# Swapping side chains on a nanobody against D-alanyl carrier protein

The surface this nanobody covers on the D-alanyl carrier protein of *Dellaglioa algida* is a patchwork of helix and loop. It offers hydrophobic side chains, acidic groups, an arginine and stretches of exposed backbone. Every structure and outcome here is computed, and none rests on a binding measurement.

The target sequence: MNTKDKVLEILENTTDSAEVRNNLDINIFDEGLLDSMGSIQLILELQNELGIDIPISEFERSEWATPNLIIAKVESMI

The starting nanobody: QVKLEESGGGLVQAGGSLRLSCAASGSTSGNMFVGWFRQAPGKEREFVADIQTGSGSTYYADSVKGRFTIYRDNYKNTVYLQMNSLKPEDTAVYYCNALVLATLQLYWGQGTQVTVSS

In silico complex, binder last:
């Protein structure tokens, strides 16, 4: 499974919504799919499953707001 | 340590407005989510709104969008929840909370009662 597919699987699981696969530009916060604790869970799952280091203290919700943004961010860290 | 002090709760008629305040003190210089949860009798605590102290990014539960506004006073280290067009179903104890991103520590205020009469 490639990085993009892994990110989408994690997103679907953490948001409990298939919409993140159907619309890669959906704003997961504006649409109510993920709250602040869910955001931390998402970051931790990405770190654990993909073996990347995400500096949580610098996390800004707006930079991680869509599947496309998240995929791009994660791919820059591999 | 972060300490949170809520104020502004009370009794209001349906259609009215209240503003809740959450003053944060202690180790408040870092990036945090500061916001509000509420709990009505016999129900689970539910998210209302939060704001990220770094960017000012806000997030609202669907049930309050368009009626409630969360904002921060950069000078006073205080987060406000402006609640307009209040309904009886908004009746609850409202809790301020803060999630400090550097430590992942979660802090809660004591709660303030909001009662909306019909």
């Amino acid at each position: 499974m490639n990085t993009k597919d892994k990110v989408l699987e994690i997103l679907e699981n953490t948001t409990d919504s298939a919409e993140v696969r159907n619309n890669l530009d959906i704003n997961i916060f504006d649409e109510g799919l993920l709250d602040s604790m869910g955001s931390i869970q998402l970051i931790l799952e990405l770190q654990n499953e993909l073996g990347i280091d995400i500096p949580i203290s610098e996390f800004e919700r707006s930079e991680w707001a869509t599947p496309n943004l998240i995929i791009a961010k994660v791919e820059s860290m591999i | 340590q972060v300490k949170l002090e809520e104020s502004g709760g009370g009794l209001v008629q349906a259609g009215g407005s209240l503003r809740l305040s959450c003053a944060a003190s202690g180790s408040t210089s870092g990036n945090m989510f500061v916001g509000w949860f509420r709990q009505a009798p016999g129900k689970e605590r539910e998210f209302v709104a939060d704001i990220q102290t770094g960017s000012g990014s806000t997030y609202y539960a669907d049930s309050v969008k368009g009626r409630f506004t969360i904002y921060r006073d950069n000078y006073k280290n205080t987060v406000y929840l402006q609640m307009n067009s209040l309904k009886p179903e908004d009746t609850a104890v409202y809790y301020c909370n803060a999630l400090v991103l550097a430590t992942l520590q979660l802090y809660w205020g004591q709660g303030t009662q909001v009662t909306v009469s019909s």

Residues are numbered sequentially along each chain, with no antibody numbering scheme. Each variant is made from, and compared with, the best design so far, called the parent.

## S to D at position 57 and L to S at position 101

With these swaps, does the binder become less sticky toward the target?

Prediction: Yes, much less sticky. In the parent, binder S57 in CDR2 hydrogen-bonds to target R61, and binder L101 in CDR3 rests against target I40. The variant has no reliable placement on the target, so its contacts cannot be read. Neither swap can be singled out, and both are dropped.

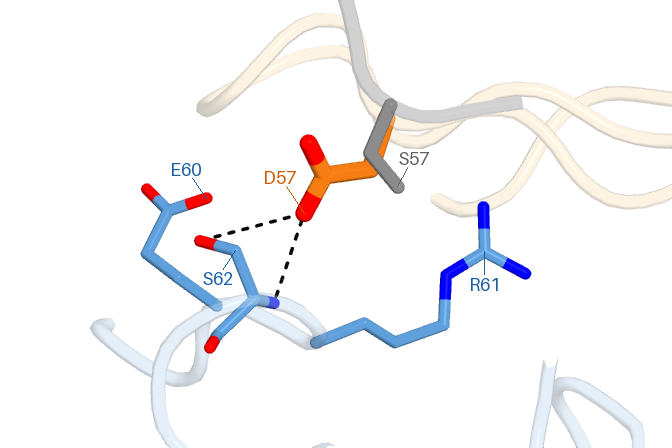
S to D at position 57 near target E60, R61 and S62, with the old side chain gray, the new one orange and target residues blue. Here and below, any dashes link polar atoms that lie close in one sampled model; only those that persist from model to model count as bonds in the text.

## Q to L at position 52

Is binding preserved, improved or reduced after this swap?

Prediction: Improved. Binder Q52 in CDR2 hydrogen-bonds to the backbone of target F59 and R61 and leans on E60. Leucine gives up those bonds and settles against F59, while binder N31 loses its bond to E60. Hydrophobic contact with the phenylalanine may make up for the losses in this setting. The variant becomes the parent.

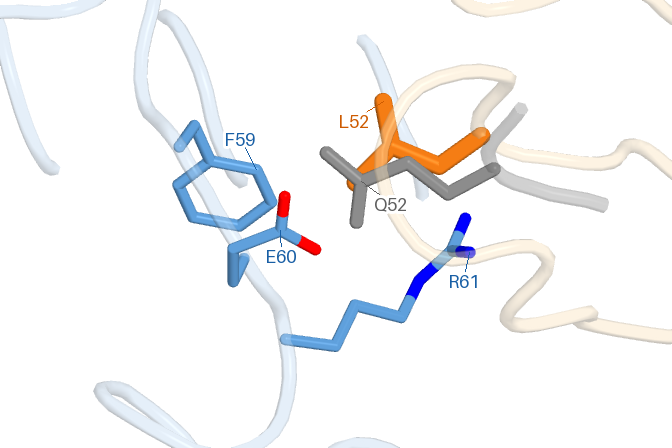
Q to L at position 52, beside target F59, E60 and R61.

## S to D at position 57

Good or bad for binding: this swap on its own?

Prediction: Bad. Aspartate keeps the binder's backbone hydrogen bond to target R61 and still lies against it, but the serine's side-chain bond is gone. Binder Y59 also loses its bond to the backbone of target G32. A small hydroxyl seems to fit here better than a carboxylate, even next to an arginine. The serine stays.

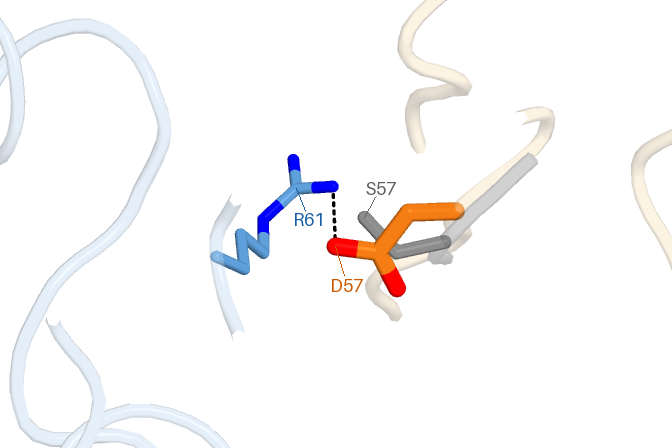
S to D at position 57, beside target R61.

## A to G at position 102

Does this swap help or harm binding?

Prediction: Neither, really. Binder A102 in CDR3 only grazes target S57, and glycine does the same. The methyl group appears to contribute little, and the parent is unchanged.

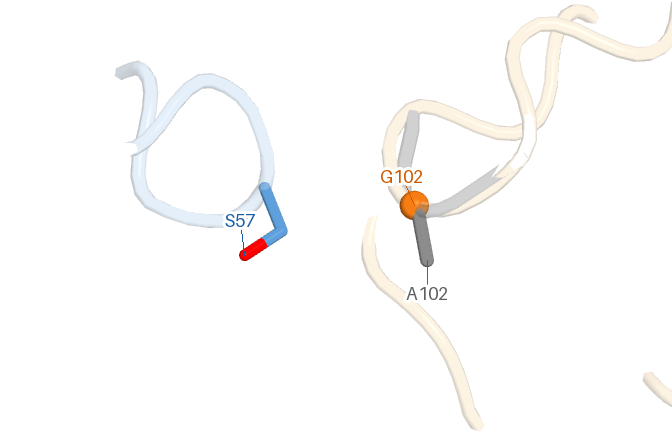
A to G at position 102, near target S57.

## G to S at position 54

Does this variant become less sticky toward the target?

Prediction: No, it becomes stickier. Binder G54 in CDR2 hardly reaches target E60, whereas serine hydrogen-bonds to it. A small polar group within reach of the target's loop plausibly explains the gain. The swap is carried forward.

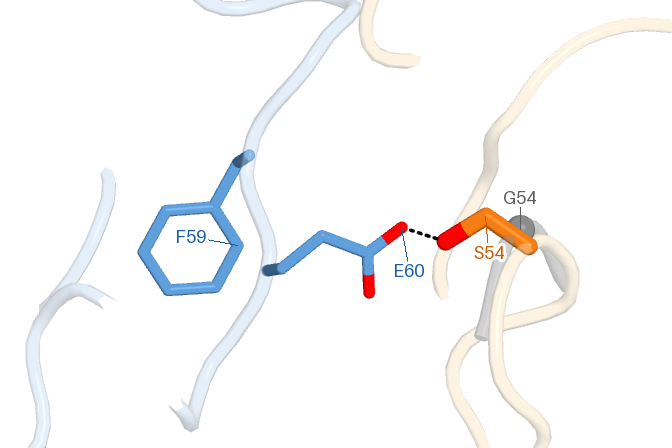
G to S at position 54, beside target F59 and E60.

## N to F at position 31 and S to T at position 54

Do these swaps leave binding preserved, improved or reduced?

Prediction: Sharply reduced. In the parent, binder N31 in CDR1 hydrogen-bonds to the backbone of target S57 and F59, and binder S54 to target E60. No convincing complex emerges for the variant. Phenylalanine cannot make asparagine's bonds and threonine adds a branch, but their effects cannot be separated. Neither is kept.

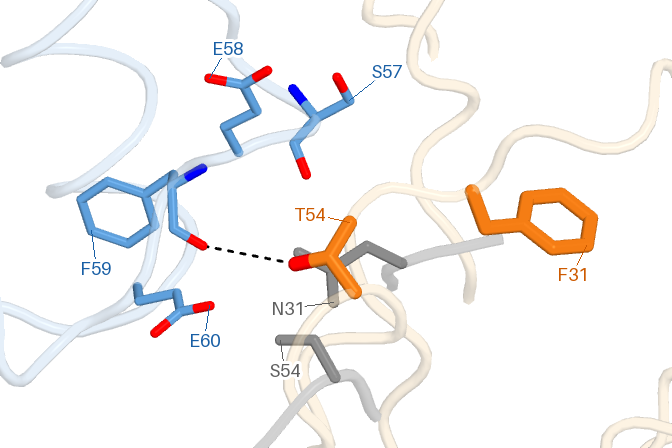
N to F at position 31 and S to T at position 54, near target S57, E58, F59 and E60.

## L to E at position 101

Is this swap good or bad for binding?

Prediction: Very bad. Binder L101 nestles against target I40 and I56, and with glutamate the binder finds no dependable pose. Placing a charge against these isoleucines is probably costly, since it would shed water without gaining a partner. The earlier variant with serine here fits a need for a hydrophobic residue, though it carried another swap. Leucine stays.

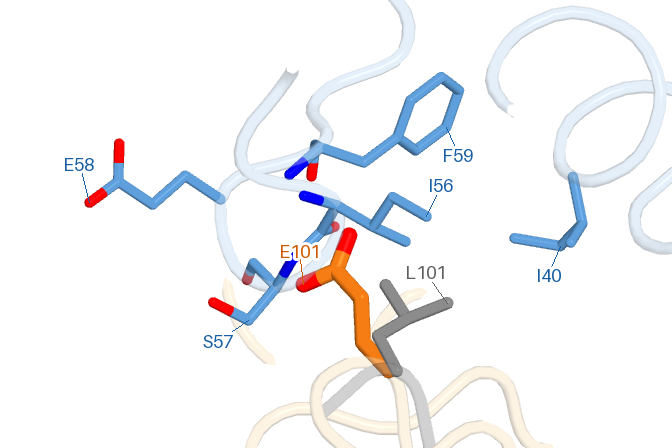
L to E at position 101, with the variant laid onto the parent's pose near target I40, I56, S57, E58 and F59.

## G to D at position 56

Does aspartate here help or harm binding?

Prediction: Neither. This CDR2 position makes no lasting contact with the target as glycine or as aspartate, which is probably why the charge is tolerated. The parent stays as it is.

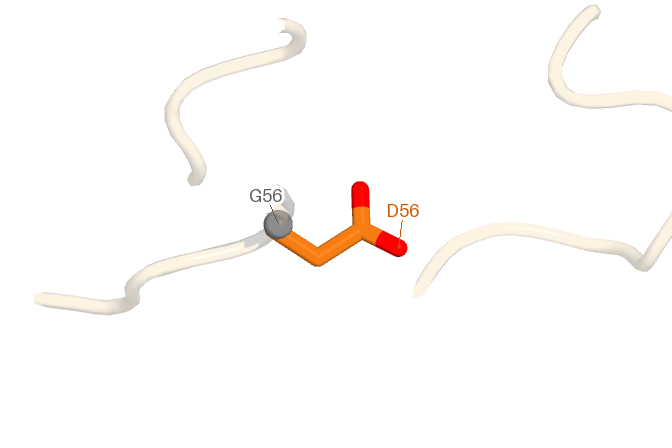
G to D at position 56, with no target residue close enough to draw.

## A to G at position 102, with S54 in place

Does this swap make the current parent less sticky?

Prediction: No, it is about equally sticky. Alanine and glycine again just brush target S57, so there is little to lose. Alanine is retained.

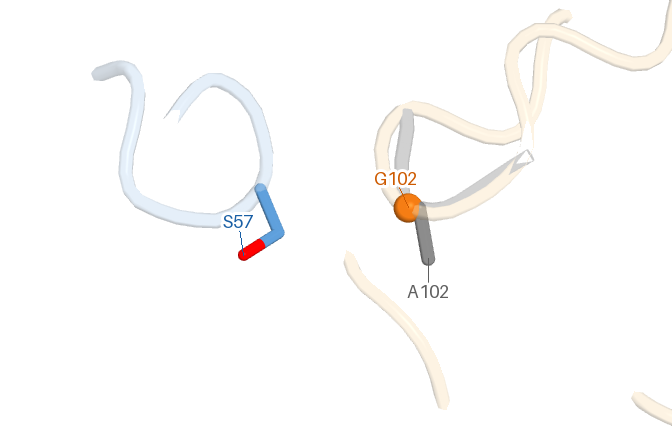
A to G at position 102, next to target S57.

## S to D at position 55 and G to D at position 56

Is binding preserved, improved or reduced with this pair?

Prediction: Improved. Binder S55 in CDR2 hydrogen-bonds to target E60. Aspartate instead lies against E60, despite their like charges, and bonds to the backbone of target R61 and S62. Binder S54 switches its bond from E60 to the backbone of target F59, while D56 stays out of steady contact.

Backbone NH groups are good partners for a carboxylate and may outweigh the repulsion. Since D56 alone changes little, D55 is the likelier contributor, although it is not tested alone. Both swaps enter the parent.

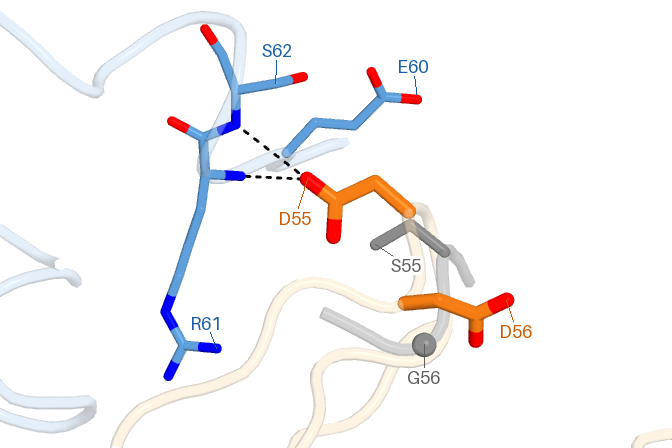
S to D at position 55 and G to D at position 56, near target E60, R61 and S62.

## A to G at position 102, with D55 and D56 in place

Good or bad for binding in this background?

Prediction: Neither good nor bad. The faint contact with target S57 persists. Binder L101 picks up a contact with target F59, but without apparent benefit, and the swap is not adopted.

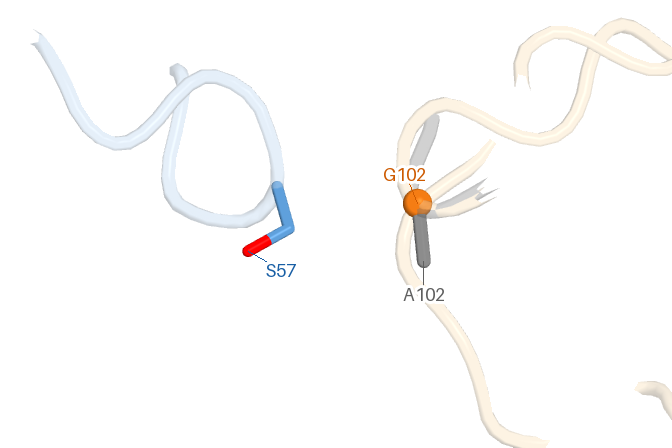
A to G at position 102, shown with target S57.

## V to I at position 34

Does the larger side chain help or harm binding?

Prediction: Neither, really. Binder V34 is in CDR1, but neither it nor isoleucine touches the target consistently. The extra carbon seems to have nothing to offer the interface, so valine remains.

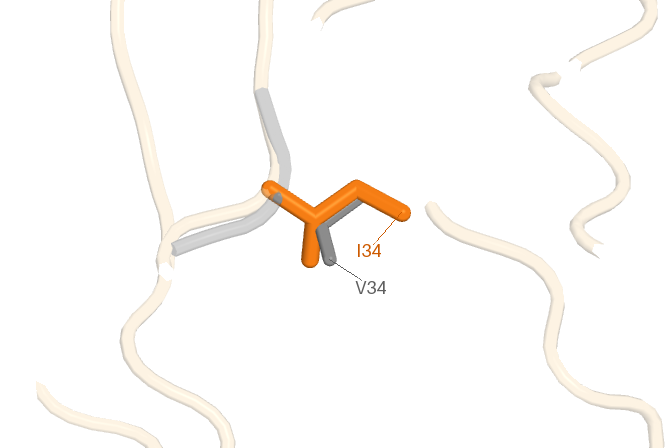
V to I at position 34, with no target residue near enough to show.

## L to D at position 104

With this swap, does the binder lose stickiness?

Prediction: Yes, it is less sticky. Binder L104 in CDR3 sits against target I40, whereas aspartate only skims M37 and I40. Binder L99 gains contact with target S36 and M37, and binder N31 with target S57, but these do not compensate. A short, charged side chain is probably poor cover for this greasy patch. Leucine is kept.

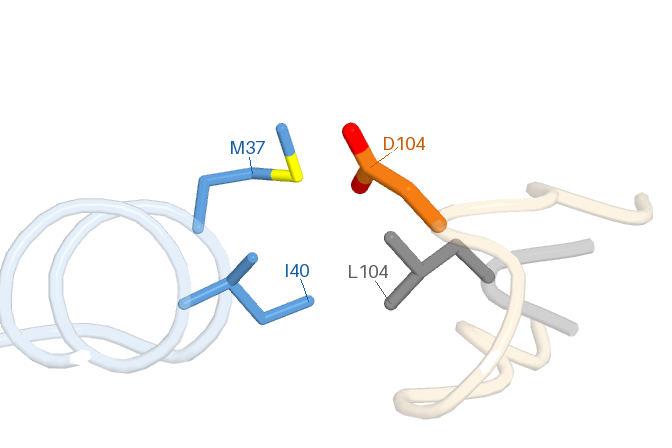
L to D at position 104, beside target M37 and I40.

## L to Q at position 52

Is binding preserved, improved or reduced when the original residue returns?

Prediction: Preserved. Binder L52 now touches target F59, E60 and R61. Glutamine keeps the F59 contact and restores bonds to the backbone of F59 and R61. Nearby, binder S54 trades target F59 for E60, binder D55 gains a bond to target S62, and binder S57 lies less closely against R61.

Leucine's earlier advantage therefore seems to depend on its neighbours, which have since changed. With no clear gain, the parent keeps L52.

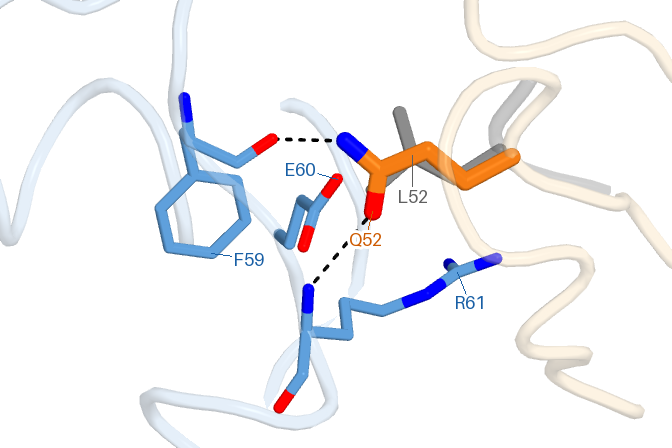
L to Q at position 52, next to target F59, E60 and R61.

## N to S at position 31 and S to D at position 57

Are these swaps together good or bad for binding?

Prediction: Very bad. Serine at binder position 31 loses asparagine's bonds to the backbone of target S57 and F59, and only brushes S57. Binder D57 forms a salt bridge with target R61 in place of serine's side-chain bond. Binder L52 and D55 slip off target E60, and binder S54 loses its bond to F59.

Neither the salt bridge nor new contacts with target S36 and L44 make up for this. D57 is unfavorable alone in an earlier parent, so the loss cannot be pinned on position 31. Both swaps are discarded.

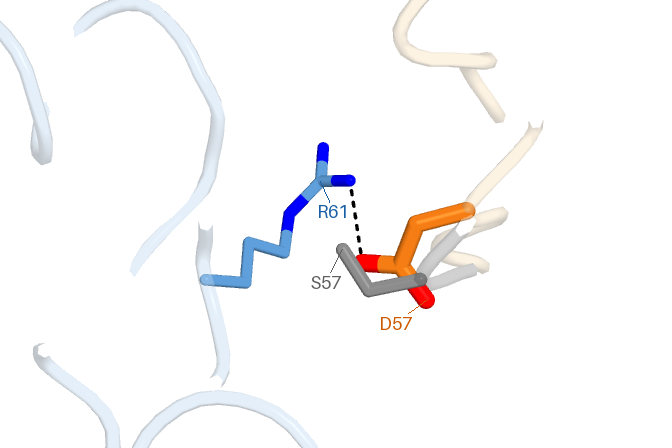
S to D at position 57, shown with target R61.

## F to Y at position 33

Does an added hydroxyl help or harm binding?

Prediction: It harms. Binder F33 in CDR1 fits against target S36, F59 and R61. Tyrosine bonds to target S39 but loses F59. Binder D50 gains a bond to target S36, while binder Y59 and K65 lose theirs to the backbone of target G32 and D30. Accommodating the hydroxyl may shift the binder, so phenylalanine stays.

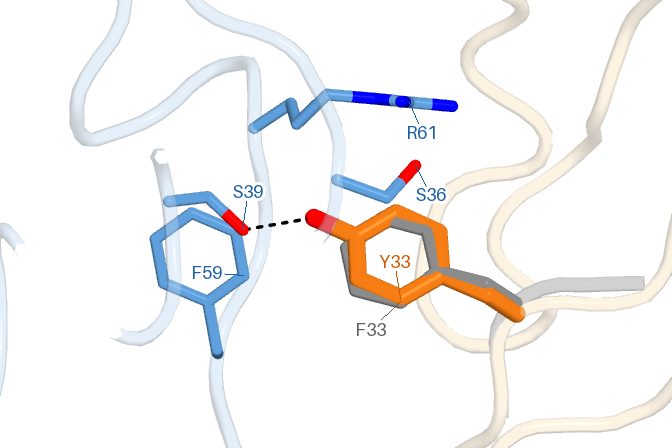
F to Y at position 33, among target S36, S39, F59 and R61.

## L to Y at position 52

Does this variant become less sticky toward the target?

Prediction: Yes, far less sticky. Tyrosine touches target F59 and bonds to its backbone, but gives up leucine's contacts with E60 and R61. Binder N31 and S54 lose their bonds to the F59 backbone, and binder D55 leaves E60. New bonds from binder D50 to target S36 and from S54 to E60 do not offset this. The ring is probably too bulky for a site that accepts leucine or glutamine, and it is not kept.

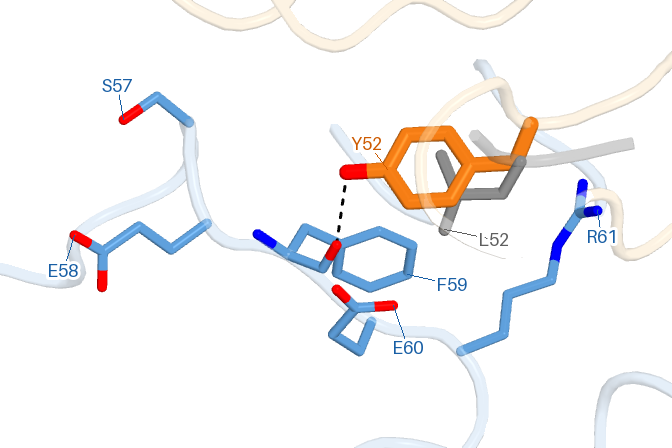
L to Y at position 52, near target S57, E58, F59, E60 and R61.

## F to V at position 33

Is binding preserved, improved or reduced with the smaller side chain?

Prediction: Greatly reduced. Valine still touches target S36 but falls short of F59 and R61. Binder L101 gains contact with F59 and binder D50 bonds to S36, to little avail. Like tyrosine, valine loses F59, suggesting that this contact matters. The parent stands.

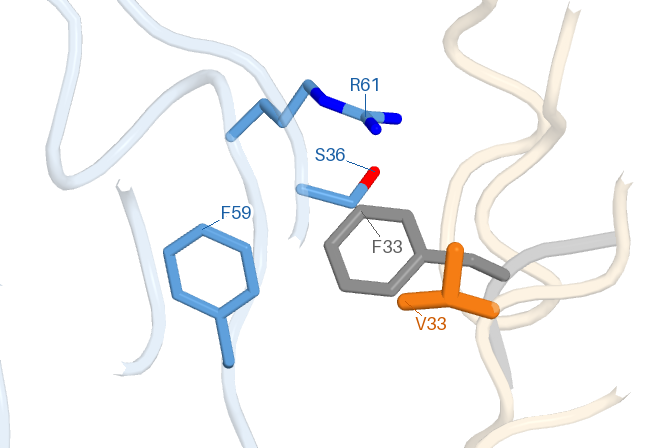
F to V at position 33, with target S36, F59 and R61.

## The resulting design

The best design overall: QVKLEESGGGLVQAGGSLRLSCAASGSTSGNMFVGWFRQAPGKEREFVADILTSDDSTYYADSVKGRFTIYRDNYKNTVYLQMNSLKPEDTAVYYCNALVLATLQLYWGQGTQVTVSS

It carries Q to L at position 52, G to S at position 54, S to D at position 55 and G to D at position 56, all in CDR2. Its interface is modelled with confidence, and it is predicted to bind far better than the starting nanobody.

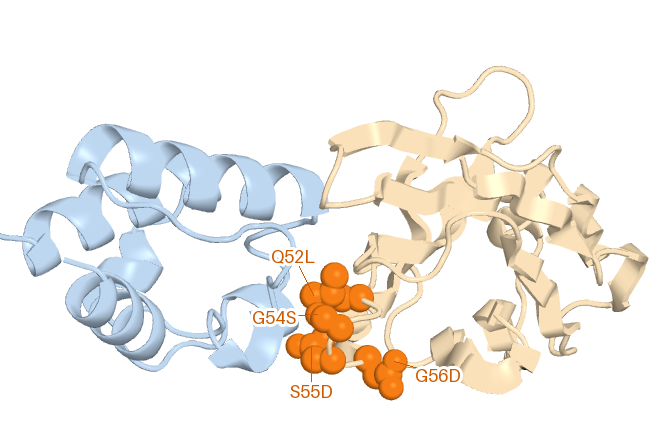
The whole final complex, with the target pale blue, the binder pale orange and the side chains that differ from the start as orange spheres.

## What this target wants from a binder

Along the target loop from S57 to S62, the predictions favor compact polar side chains that reach the backbone, as binder N31, S54 and D55 do. Binder position 52 takes leucine or glutamine, and position 33 favors phenylalanine, spanning target S36, F59 and R61. Target R61 also meets binder S57 and forms a salt bridge with binder D50.

Around target I40, the predictions favor hydrophobic cover, supplied by binder L101 and L104 alongside L99. Binder Y59 and K65 hold the stretch from target F29 to D35, though they, D50 and L99 are never varied. Binder positions 34, 56 and 102 tolerate the swaps tried.

The changes to avoid, on these predictions, are acids at binder positions 57, 101 and 104, tyrosine at 52, and tyrosine or valine at 33. Charge pairing alone is a poor guide here: aspartate beside target R61 fares worse at position 57, while aspartate beside target E60 is part of the best design.